Student: The target is thioredoxin: MVKQIENKENFDSELKEAGEKLVVVNSSATWCKPCKMIKPFFHSFCEEYSGMIFIEVDVDDCQDVATTQDEMKYMPTFQFYKNGQKMSEVSGTNKEKLKSMNSSNCGSC

The starting binder is a nanobody: QVQLQESGGGLVQAGGSLRLSCAASGSIESENYLTWYRQAPGKQREWVATMDSDGDLYYASSVEGRFTLSRDNAKNTVYLQMNSLKPEDTAVYYCNLRDYSGAYWGQGTQVTVSS

Tutor: All structures and binding outcomes here are computed predictions, not measurements.

Student: Numbering sequentially along each chain, the binder's Asp99, in CDR3, grazes target Lys73. Does D99Q raise, lower or preserve binding?

Tutor: It raises predicted binding and becomes the reference. Gln99 forms a backbone-to-backbone hydrogen bond with target Tyr74. Binder Tyr33 also meets that tyrosine, and binder Arg98 hydrogen-bonds to the backbone of target Met72. Since Gln99 bonds through its backbone, the swap probably helps by settling the loop.

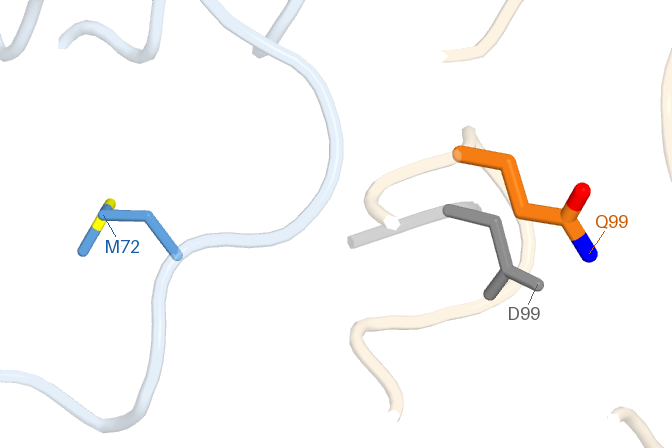
D99Q near target Met72, with the old side chain gray, the new one orange and the target blue. Only one of the repeated predictions is pictured each time, with dashes for its possible hydrogen bonds; only those that persist from model to model count as bonds in the text.

Student: Besides that bond, binder Arg98 lies against target Trp31, Lys73 and Met75. Would ordering R98L give me a better binder?

Tutor: No, an equivalent one is predicted, so Arg98 stays. Leucine rests against target Met72, Lys73 and Tyr74, and this packing may offset the lost hydrogen bond.

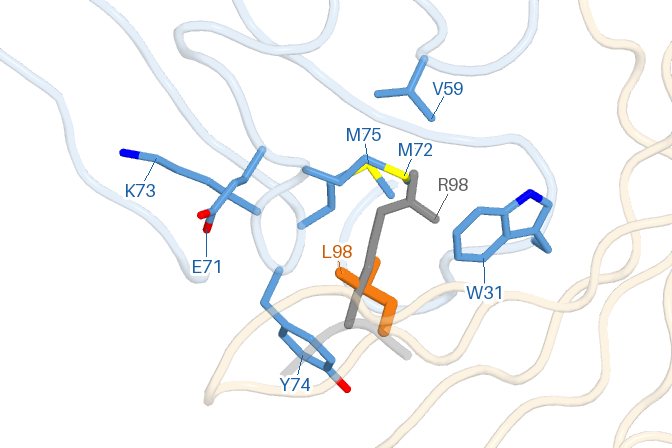
R98L with target Trp31 and Met72 through Met75.

Student: Does R98V, replacing the same arginine, make the association less stable?

Tutor: Yes, far less stable in the model. Valine touches the same residues as leucine, and binder Ala103 gains target Met72, but binder Tyr33 and Tyr37 lose their packing against target Cys32 and Asp60, respectively. Perhaps the shorter, beta-branched side chain fits only at its neighbors' expense.

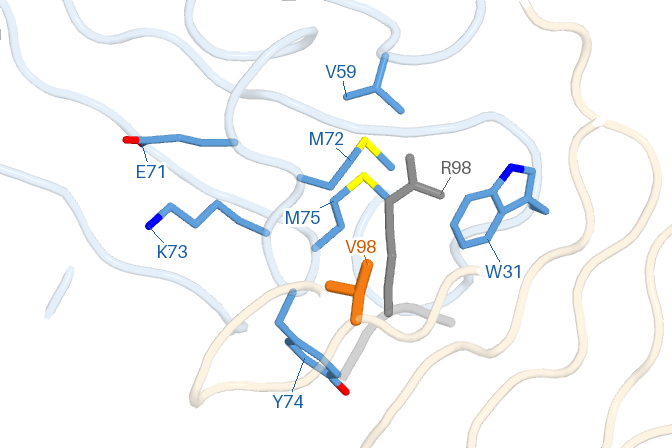
R98V with target Trp31 and Met72 through Met75.

Student: Binder Ala103 sits against target Glu71. I was wondering whether A103D makes a weaker binder.

Tutor: Yes, a much weaker one is predicted. The binder cannot be placed reliably, so its new contacts are unknown. Repulsion between the added carboxylate and that glutamate is a plausible cause.

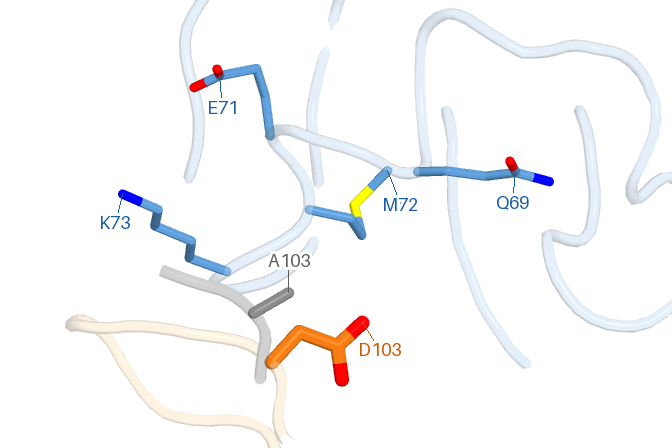
A103D with target Gln69, Glu71, Met72 and Lys73.

Student: Binder Tyr100 leans on target Tyr74. I'm thinking about Y100W. Worth it?

Tutor: Not for binding; little change is expected. Tryptophan keeps that contact and reaches target Ser91 and Gly92, while binder Asp56 adds packing against target Lys33. Tyrosine apparently supplies enough aromatic surface already, and it stays.

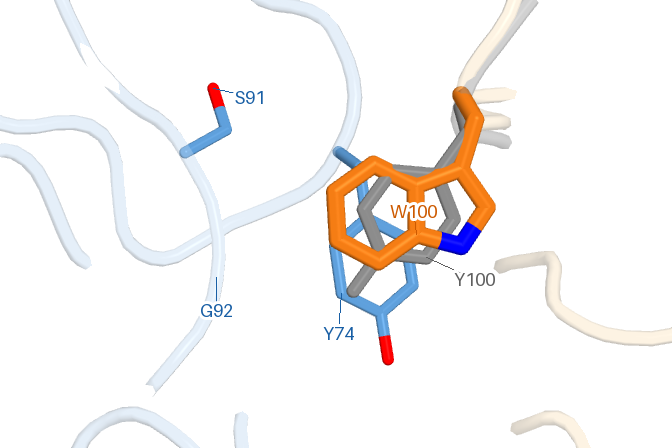
Y100W with target Tyr74, Ser91 and Gly92.

Student: Binder Gly102 just brushes target Lys73. Tell me whether G102Y raises, lowers or preserves binding.

Tutor: It lowers predicted binding sharply, leaving no trustworthy arrangement of the complex. CDR3 may need glycine's backbone freedom here, or may lack room for a ring.

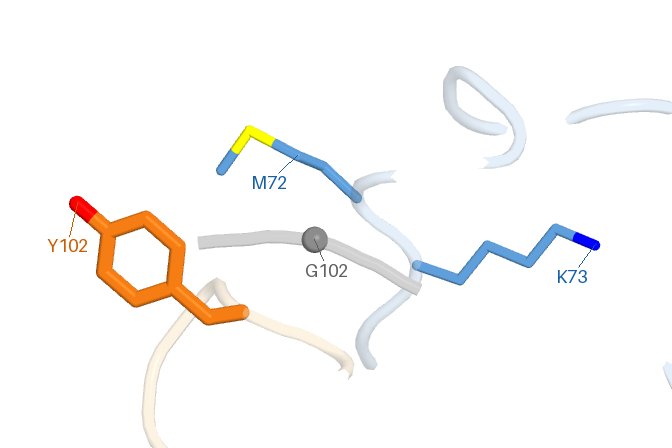
G102Y with target Met72 and Lys73.

Student: In CDR2, binder Asp52 forms a salt bridge with target Lys33. Would D52Q get me a better binder than the reference?

Tutor: No, it models as equivalent. Glutamine only skims target Lys33 and Pro34. However, binder Tyr33 gains a hydrogen bond to the backbone of target Met75, and binder Tyr100 reaches target Ser91, possibly compensating for the bridge.

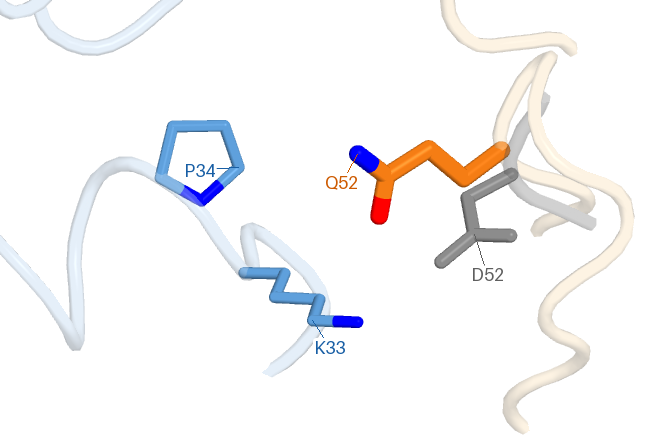
D52Q with target Lys33 and Pro34.

Student: Binder Asp56 also pairs with target Lys33. Does D56G destabilize the association?

Tutor: Yes, it is predicted to be less stable. Glycine makes no lasting contact, and binder Asp54 loses its own bridge to that lysine. The acidic residues seem to work as a cluster, which a more flexible loop could loosen.

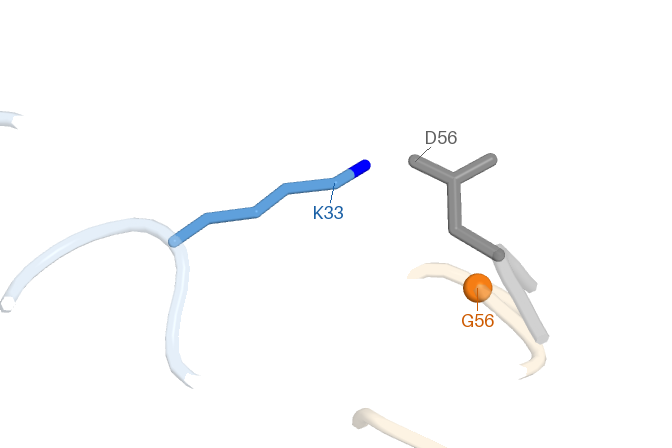
D56G with target Lys33.

Student: In CDR1, binder Tyr33 nestles against target Trp31, Cys32 and Tyr74. Might Y33V weaken binding?

Tutor: Yes, greatly, according to the prediction. Valine keeps only target Trp31, and the binder shifts. Binder Trp47 loses that tryptophan, and binder Arg98 loses its bond to target Met72. Valine is probably too small to span this patch.

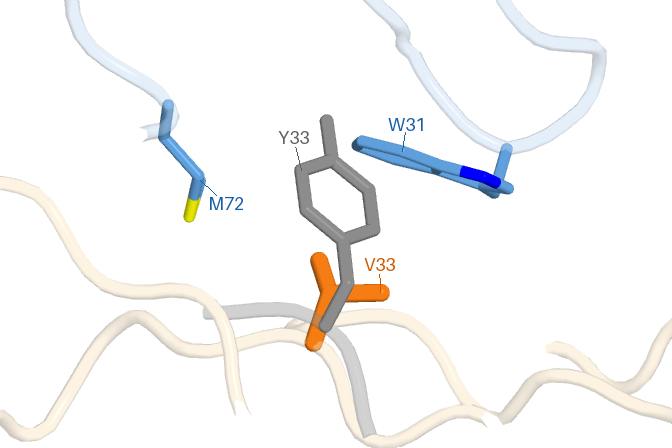
Y33V with target Trp31 and Met72, the old binder laid onto the new pose.

Student: How about Y33I for that same tyrosine? Worth it?

Tutor: Probably not; binding is predicted to fall steeply. Isoleucine reaches target Trp31 and Tyr74 but misses Cys32. Binder Asp56 gains packing against target Lys33, yet binder Arg98 again loses its hydrogen bond. A branched hydrophobic group seems a poor substitute for a flat ring.

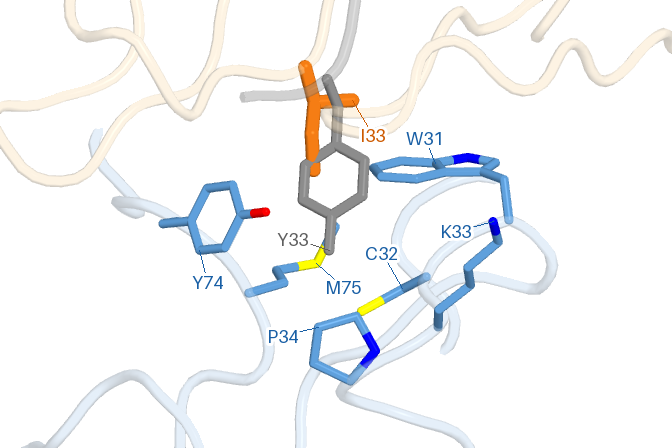
Y33I with target Trp31, Cys32 and Tyr74.

Student: Binder Thr35 lightly touches target Trp31. Does T35A raise, lower or preserve binding?

Tutor: It preserves predicted binding, so the reference stands. Alanine has no persistent target contact, while binder Glu31 picks up target Tyr74. The threonine's light touch apparently contributes little.

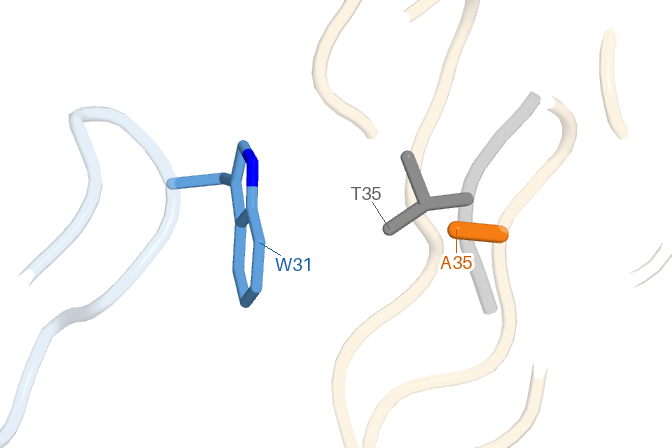
T35A with target Trp31.

Student: Back to binder Asp52 and its bridge to target Lys33. Would ordering D52W give me something better?

Tutor: No, a worse binder is expected. Tryptophan hydrogen-bonds to the backbone of target Trp31 and contacts it along with Cys32, Pro34 and Tyr74. Binder Tyr33 and Arg98 gain bonds to the target backbone at Met75 and Gln69. But binder Tyr33 leaves target Cys32, and binder Tyr37 loses both its bond and its packing with target Asp60. The bulk may displace contacts worth more than those it adds.

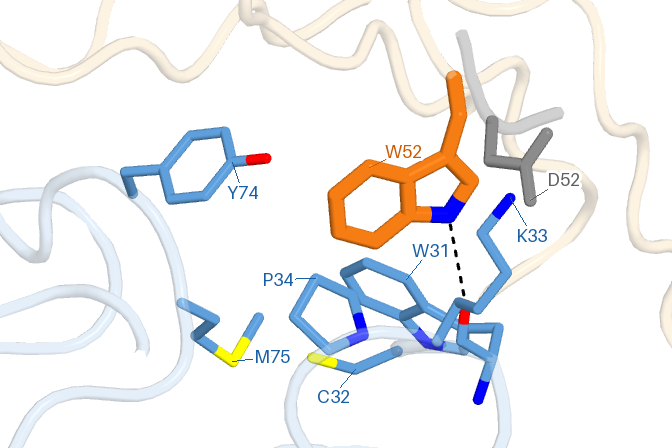
D52W with target Trp31 through Pro34, Tyr74 and Met75.

Student: Does D52S, at the same bridging aspartate, make the complex less stable?

Tutor: Yes, much less in the prediction, with no dependable placement of the binder. Losing the charge cannot be the whole reason, because glutamine is tolerated. The contacts leave this difference unexplained.

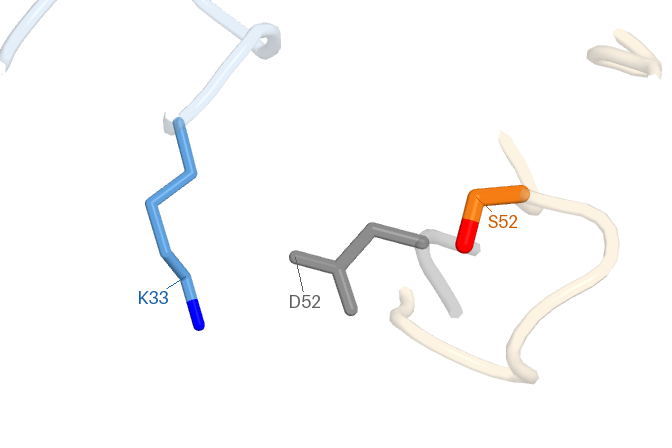
D52S with target Lys33.

Student: Binder Tyr58 lies against target Trp31. Could you tell me if Y58W weakens the binder?

Tutor: Not weaker, just equivalent as modelled, so Tyr58 stays. Tryptophan keeps target Trp31 and adds Lys33, and binder Glu31 meets target Tyr74. Either aromatic side chain seems to cover this spot adequately.

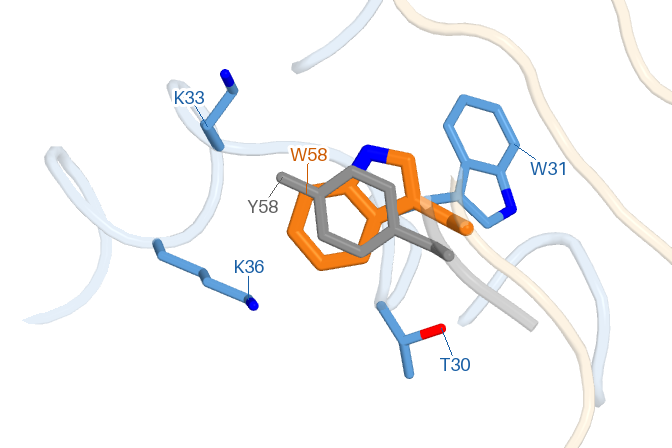
Y58W with target Thr30, Trp31, Lys33 and Lys36.

Student: I'm considering T35W, where the binder's threonine grazes target Trp31. Worth it?

Tutor: Probably not; a large drop in binding is predicted, and the docking is too uncertain to read contacts from. Since alanine is tolerated, the likely problem is a lack of space.

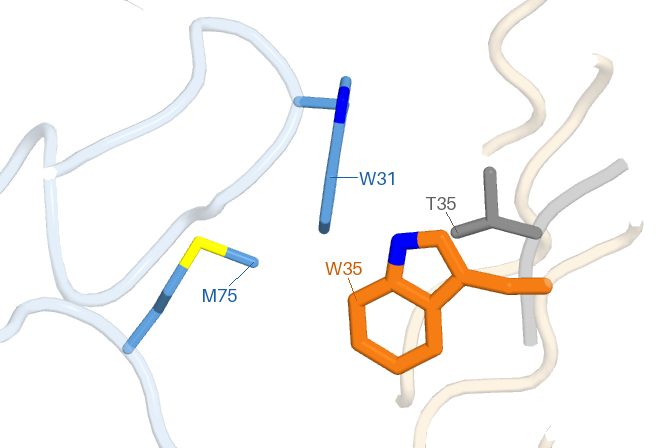
T35W with target Trp31 and Met75.

Student: Binder Asn32 has no consistent contact with the target. Will N32H raise, lower or preserve binding?

Tutor: It raises predicted binding and joins D99Q in the reference. Histidine only brushes target Tyr74, but binder Glu31 now rests against that ring, binder Tyr33 bonds to the backbone of target Met75, and binder Tyr100 meets target Ser91. The benefit may come through the shape of CDR1, though these neighboring contacts also appear in variants that bring no gain.

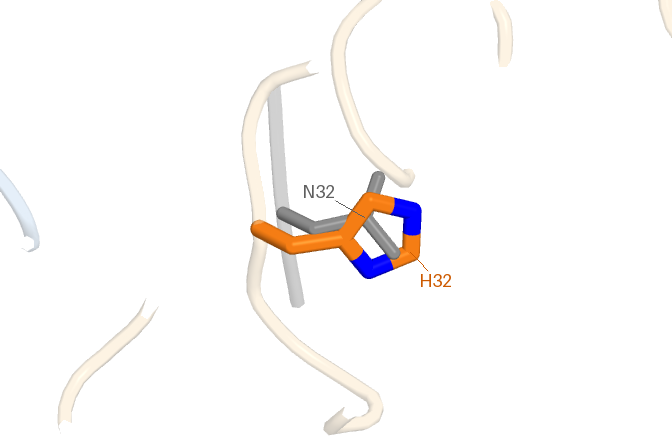
N32H, with no target residue close enough to be drawn.

Student: Binder Tyr33 now has that bond as well as touching target Trp31, Cys32 and Tyr74. Would Y33F give me a better binder than I have now?

Tutor: Yes, a better one is predicted, and the swap is kept. Phenylalanine gives up the hydrogen bond but retains the packing and adds target Pro34, while binder Arg98 gains contact with target Trp31. The ring seems to be what matters, and removing its hydroxyl may suit this largely nonpolar patch.

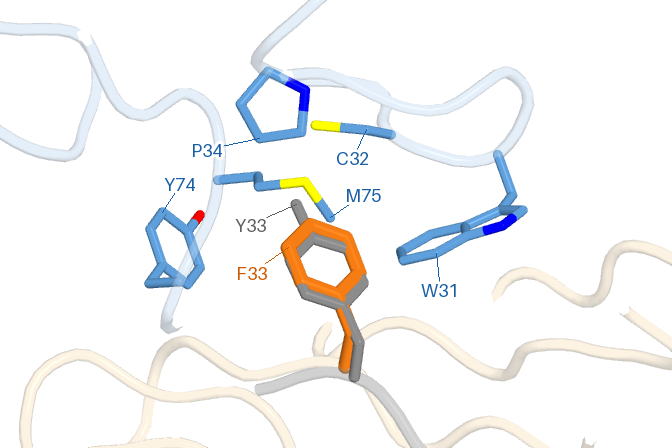
Y33F with target Trp31, Cys32, Pro34, Tyr74 and Met75.

Student: Which design is best overall?

Tutor: D99Q/N32H/Y33F, which has a confidently modelled interface and is predicted to bind far better than the start: QVQLQESGGGLVQAGGSLRLSCAASGSIESEHFLTWYRQAPGKQREWVATMDSDGDLYYASSVEGRFTLSRDNAKNTVYLQMNSLKPEDTAVYYCNLRQYSGAYWGQGTQVTVSS

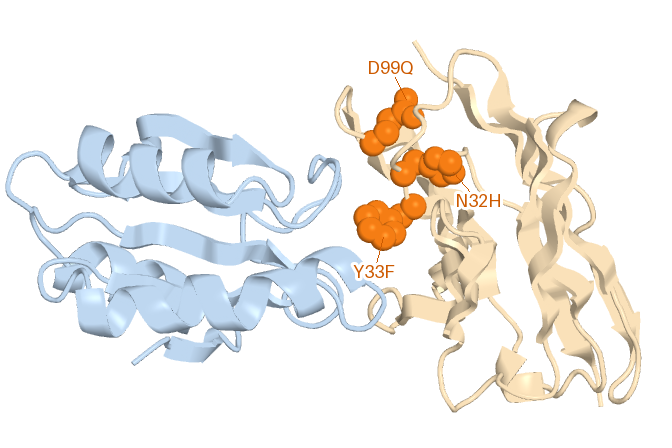
The whole final complex, with the target pale blue, the binder pale orange and the changed side chains as orange spheres.

Student: So what does this target want from a binder?

Tutor: The predictions favor aromatic packing around target Trp31 and Tyr74. Binder position 33 spans both and prefers a ring, with phenylalanine the best of those tried. Binder Trp47, Thr50 and Tyr58 also surround the tryptophan, and Glu31 and Tyr100 flank the tyrosine. Positions 58 and 100 accept tyrosine or tryptophan.

Along target Met72 to Met75, the models favor arginine or leucine at binder position 98 and glutamine at 99, with histidine at 32 probably helping indirectly. Binder Asp52, Asp54 and Asp56 complement target Lys33, although 52 tolerates glutamine. In the binder's framework, Tyr37, Arg45 and Trp105 meet the target's Asp60, Gln63 and Asp70, but no swap tests them directly.

On the binder, the predictions argue against valine or isoleucine at 33, valine at 98, large rings at 35 or 102, serine or tryptophan at 52, glycine at 56, and aspartate at 103 beside target Glu71.